# Designing a minibinder for a PKD domain-containing protein

How does a helical binder grip a surface that mixes charges with aromatic rings? This site, on a PKD domain-containing protein from Haloterrigena salifodinae, sets glutamates and arginines among tyrosines and a tryptophan, largely on β-strands. A binder has to cover the rings without stranding the charges beside them.

Target sequence: MFTAYSGSVSDPTTGTVITNATVEVDDPMEGALWTVEYEINDSRNRTYEIEHYMIINGTPEYRWATTLDPDENTVSERIGVPSSEQEAERHQLRIVRNETGADPTVVDSVNVTVRAE

Starting binder, 89 residues: VLEIFLKFLARRGSLGYFMRLMREFEREGLGEEVERFFEFILENIERLSARELEREARERFPRLSDKSVRRLLNFFQDFWYFVLEERRR

All structures and binding changes here are computed, not measured. Each trial edits the baseline, the best design up to that point, and is compared with it.

## G13N and Q77H

What do G13N and Q77H do together? The design ranks far better and becomes the baseline. In a binder loop, Asn13 grazes target Pro28, where glycine had no steady contact. On helix 5, His77 lies against target Arg63, as glutamine did. A flat ring may suit that arginine, but the modest contact changes do not explain so large a gain, and neither edit is isolated.

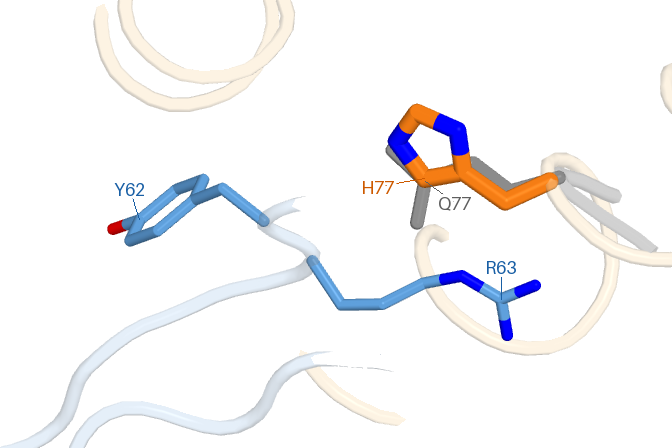
Q77H beside target Tyr62 and Arg63, with the old side chain gray, the new one orange and target residues blue. Dashes in these pictures mark polar contacts in a single prediction; the text goes by what most predictions agree on, which may be fewer bonds.

## R11A, D66E and L73V

How does the binder fare with R11A, D66E and L73V? It ranks far worse, and the edits are dropped. In the baseline, Asp66 on helix 5 hydrogen-bonds to target Thr66, while Arg11 brushes target Ser83 and Leu73 brushes target Arg63 and Trp64. The variant cannot be placed reliably, so its contacts are unknown.

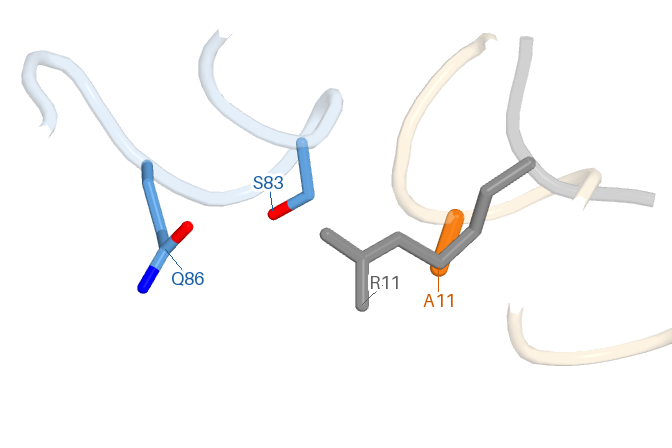
R11A near target Ser83 and Gln86.

## R20N, D66S and R71M

What follows from R20N, D66S and R71M? Binding is predicted to be much weaker, so the baseline stays. On helix 2, Arg20 forms a salt bridge with target Glu30 that neutral Asn20 cannot keep. Ser66 loses the hydrogen bond to target Thr66, and Met71 only skims target Glu77, where arginine rested. These losses probably outweigh the new bonds made by binder Arg70 and Asn74.

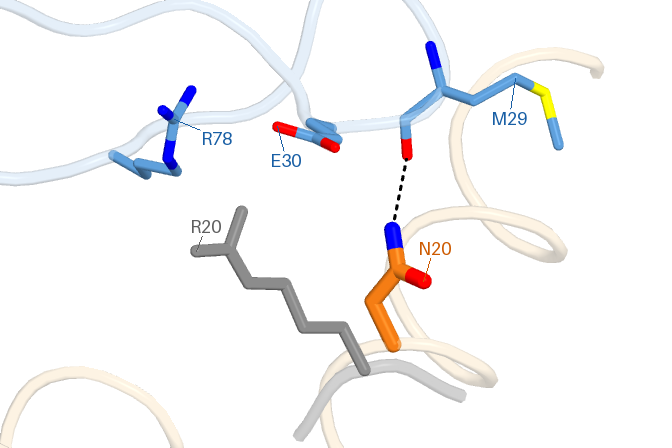
R20N with target Met29, Glu30 and Arg78.

## M22Q and N74S

Do M22Q and N74S change the prediction? They are expected to hurt and are not kept. Binder position 22 has no steady target contact either way. Asn74, on helix 5, hydrogen-bonds to target Arg63, whereas the shorter serine bonds to target Trp64. Binder Asp78 also loses its salt bridge to Arg63, suggesting a disturbed polar network.

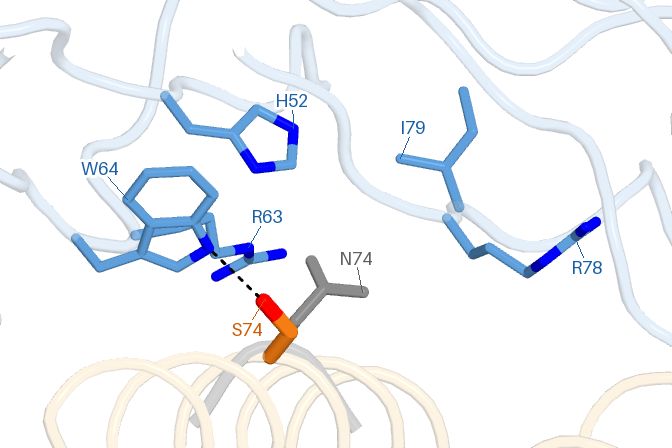
N74S among target His52, Arg63 and Trp64.

## R11E, Y17L and S65P

Where do R11E, Y17L and S65P leave the design? It ranks about the same, and the baseline stands. On helix 1, Glu11 grazes target Ser83 just as arginine did, despite the reversed charge. Leu17 trades tyrosine's backbone hydrogen bond with target Met29 for light contacts that include target Ile79 and Gly80. Binder loop position 65 has no steady contact before or after. Binder Arg20 now leans on target Arg78, which may offset the lost bond.

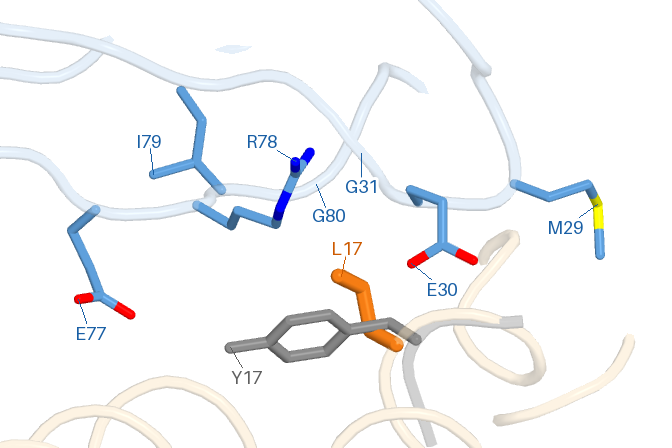
Y17L near target Met29, Glu30, Ile79 and Gly80.

## R58Q, D66F and R89T

What is the effect of R58Q, D66F and R89T? The variant ranks far worse and is set aside. No dependable complex emerges, but each original residue has a polar partner on the target: Arg58 bonds to the Ala65 backbone, Asp66 to Thr66, and the terminal Arg89 to Glu85. Phenylalanine cannot replace aspartate's hydrogen bond, nor threonine arginine's charge.

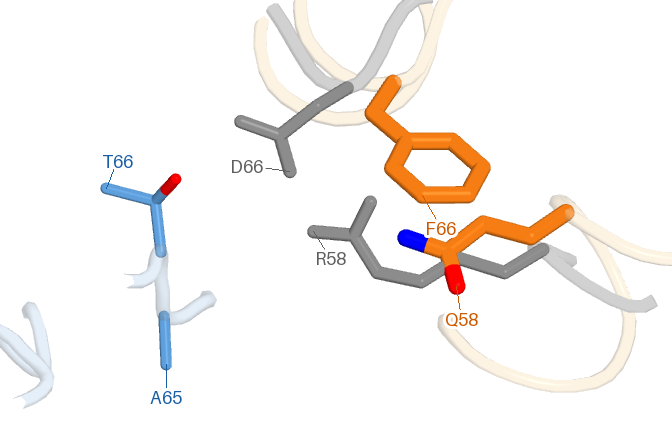
D66F and R58Q beside target Ala65 and Thr66.

## R11V, N74Y and H77Q

How do R11V, N74Y and H77Q compare with the baseline? They are expected to hurt greatly and are discarded. Val11 stays peripheral, and Gln77 still rests on target Arg63. Bulky Tyr74 reaches target His52, Ile79 and His91 and hydrogen-bonds to target Gly80 and Glu89. However, asparagine's bonds to Arg63 disappear, as does the salt bridge from binder Asp78. The new contacts may not repay that loss, though undoing Q77H could also contribute.

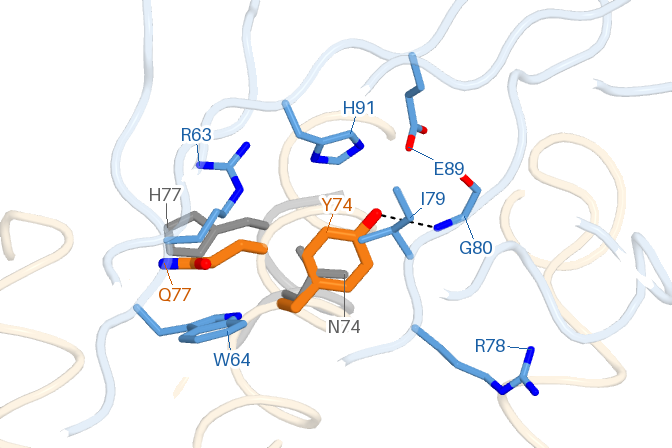
N74Y and H77Q with target Arg63, Ile79, Glu89 and His91.

## A50R, R51G and R71L

What happens with A50R, R51G and R71L? The design ranks far worse, leaving the baseline in place. On helix 4, Ala50 and Arg51 sit against target Tyr62, and Arg51 also pairs with target Glu51 and hydrogen-bonds to target Tyr53. Glycine offers no side chain for these jobs, and arginine at 50 may crowd the ring. Leu71 removes a positive charge beside target Glu77. With the variant's placement uncertain, these remain inferences.

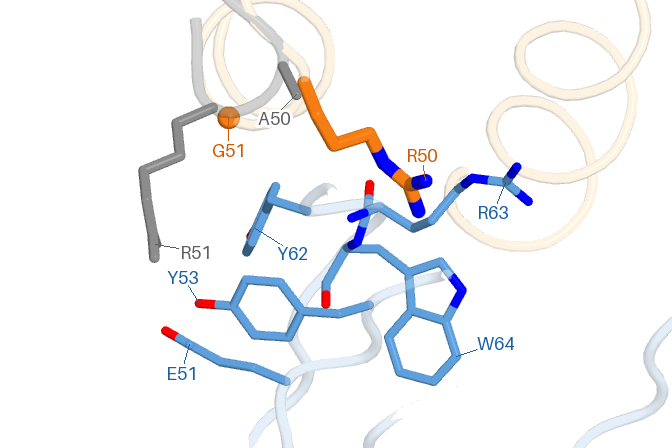
R51G and A50R, with the variant laid onto the earlier design's pose, near target Glu51, Tyr53 and Tyr62.

## Y17W and R71D

What comes of Y17W with R71D? The binder is predicted to bind far more weakly, and the pair is not adopted. Trp17 keeps the backbone bond to target Met29 and adds contact with target Ile79 and Gly80. Asp71 puts a negative charge near target Glu77, and binder Asn74 loses a bond to target Arg63. Charge repulsion is a plausible cause.

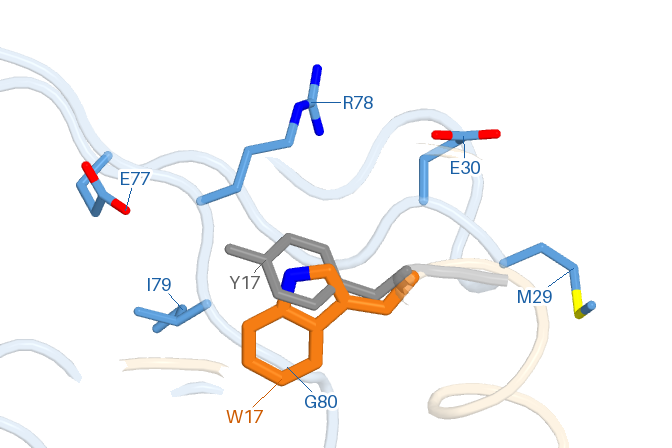
Y17W near target Met29, Ile79 and Gly80.

## E54V and R89K

How do E54V and R89K fare? They rank far worse and go no further. Glu54, on helix 4, lies across target Tyr62 and Trp64 while hydrogen-bonding to Tyr62 and the target Ala65 backbone. Valine retains only the Trp64 contact. Lys89 preserves the salt bridge to target Glu85, so position 54 is the likelier cause. Contacts also shift elsewhere, with binder Asp66 losing its bond to target Thr66.

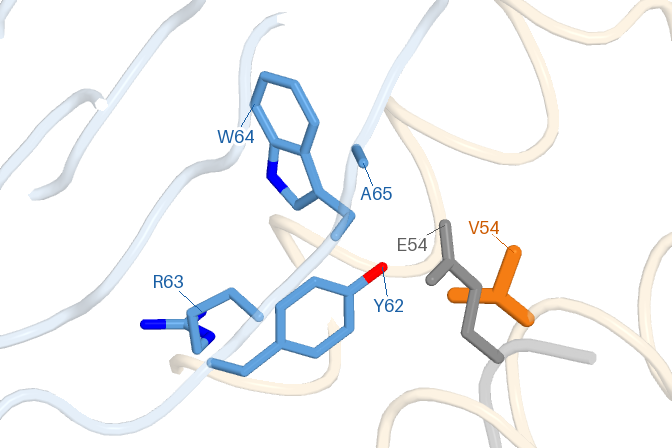
E54V with target Tyr62, Trp64 and Ala65.

## L15R and N74S

What about L15R alongside N74S? Weaker binding is predicted, and the baseline is unchanged. Binder position 15 has no steady target contact in either form. Ser74 again swaps target Arg63 for Trp64, and binder Tyr17 loses its backbone bond to target Met29. Two setbacks with different partner edits point toward N74S.

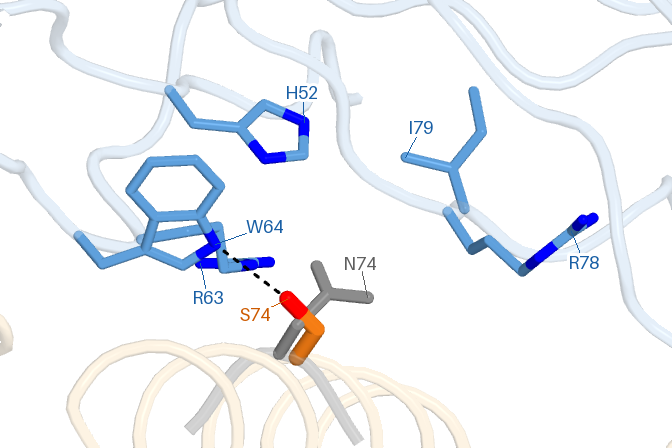
N74S among target Arg63, Trp64 and Arg78.

## R11E, S14R and Y17W

What do R11E, S14R and Y17W produce? The design is predicted to bind more tightly, and all three edits enter the baseline. Glu11 still just brushes target Ser83. On helix 2, where Ser14 had no steady contact, arginine reaches target Gly80, hydrogen-bonds to the target Val81 backbone and forms a salt bridge with target Glu89. Trp17 keeps its bond to target Met29 and spreads over target Arg78, Ile79 and Gly80. The two larger side chains probably extend the interface together, though their shares are unknown.

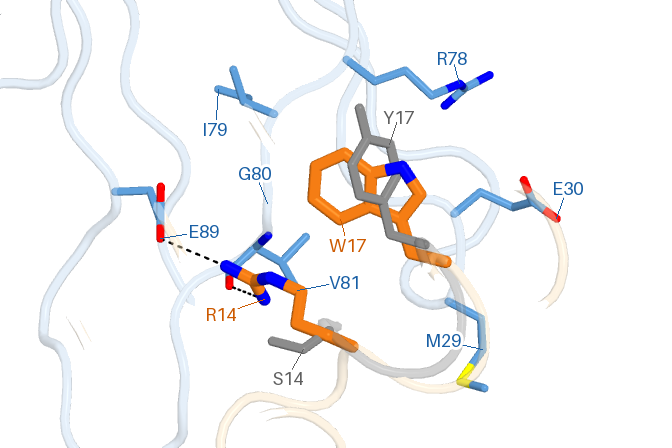
Y17W and S14R with target Met29, Ile79, Gly80, Val81 and Glu89.

## L2D and R71D

How does this baseline respond to L2D and R71D? The variant ranks far worse and is dropped. Binder position 2 has no steady target contact before or after. Arg71 now only skims target Glu77, yet aspartate again brings like charges together, and binder Asn74 again loses a bond to target Arg63. Even a light contact may be sensitive to charge.

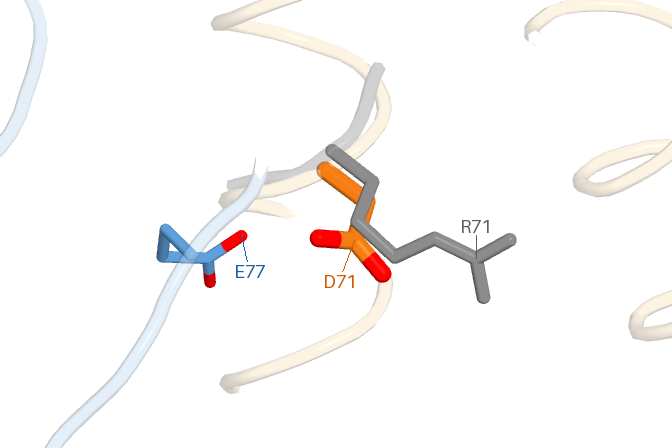
R71D beside target Glu77.

## E54D, D78S and R89Y

What results from E54D, D78S and R89Y? The edits are expected to hurt badly, and none is kept. The complex is too uncertain to read new contacts. Asp54 retains glutamate's charge but may be too short to bond to target Tyr62 and Ala65. Ser78 and Tyr89 lack the charges that paired with target Arg63 and Glu85, respectively.

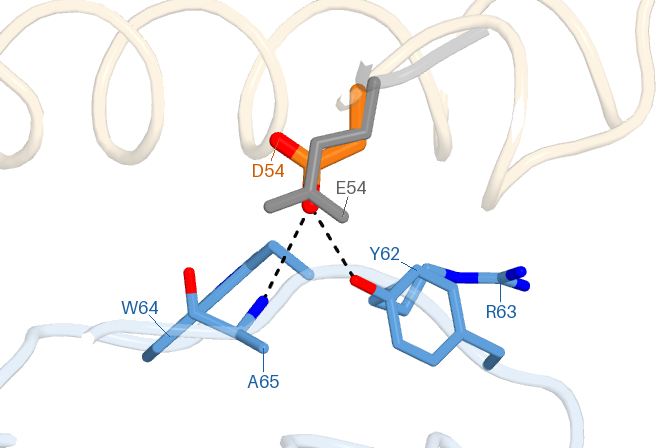
E54D near target Tyr62, Trp64 and Ala65.

## L2D and V83I

Do L2D and V83I make a difference? The design ranks worse, so the baseline holds. Neither binder position touches the target steadily, before or after. Elsewhere, binder Trp17 loses contact with target Gly80, and binder Asn74 loses its backbone bond to target Arg63. The effect may be indirect, through the binder's fold. L2D costs less here than with R71D, adding to the suspicion of Asp71.

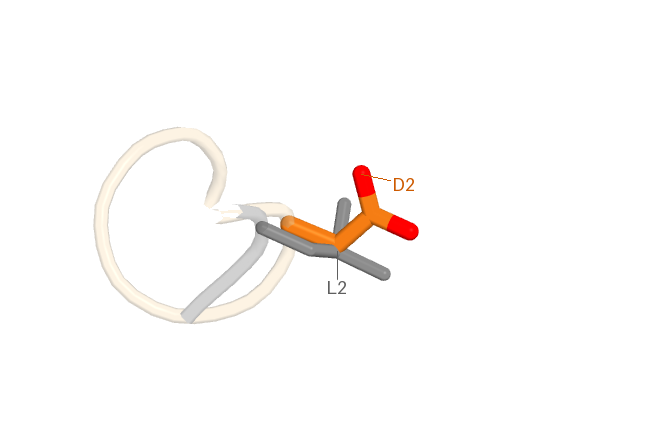
L2D, with no target residue close enough to be drawn.

## G16A, R51L and R89I

How do G16A, R51L and R89I affect the design? It ranks far worse, and they are left out. The variant has no reliable placement. Ala16 adds a methyl group where glycine grazes target Met29. Leu51 cannot form arginine's polar bonds to target Glu51 and Tyr53, nor can Ile89 pair with target Glu85.

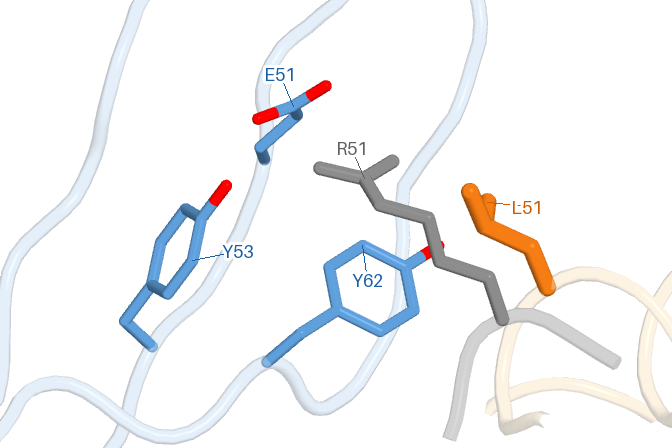
R51L near target Glu51, Tyr53 and Tyr62.

## The final design

The best design carries R11E, G13N, S14R, Y17W and Q77H. It ranks far better than the start, and its interface is predicted with confidence.

Final sequence: VLEIFLKFLAERNRLGWFMRLMREFEREGLGEEVERFFEFILENIERLSARELEREARERFPRLSDKSVRRLLNFFHDFWYFVLEERRR

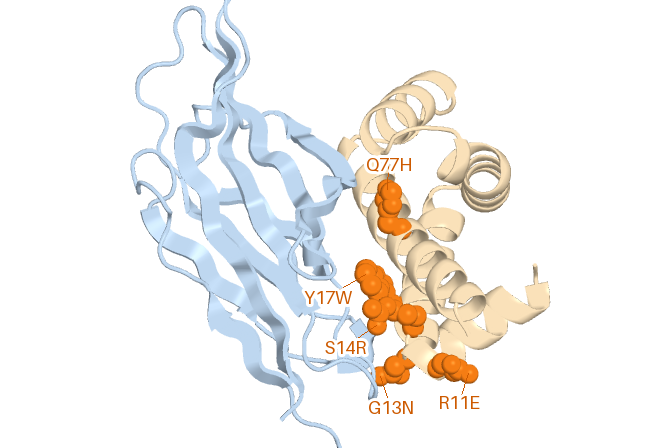
The final complex, with the target pale blue, the binder pale orange and side chains that differ from the start as orange spheres.

## What this target wants

Since edits came in groups, these preferences are inferred. On binder helix 2, the predictions favor Arg14 and Arg20 facing target Glu89 and Glu30, with a broad aromatic at 17 over target Arg78 to Gly80. On helix 4, they favor a small residue at 50 and long polar side chains at Arg51, Glu54 and Arg58, which serve the target's Glu51, Tyr53 and Tyr62 to Ala65 patch.

On helix 5, they favor Asn74, His77 and Asp78 around target Arg63, Asp66 at target Thr66, and Arg71 near target Glu77. Binder Arg70 and Tyr81 contact target Glu77 and Ile56, respectively, but are untested. Binder Arg89 pairs with target Glu85, while position 11 appears tolerant.

The predictions disfavor an acid at binder position 71, serine or tyrosine at 74, and shorter or nonpolar replacements at 51 and 54. On this surface, they favor covering the rings with side chains that also keep their hydrogen bonds and salt bridges.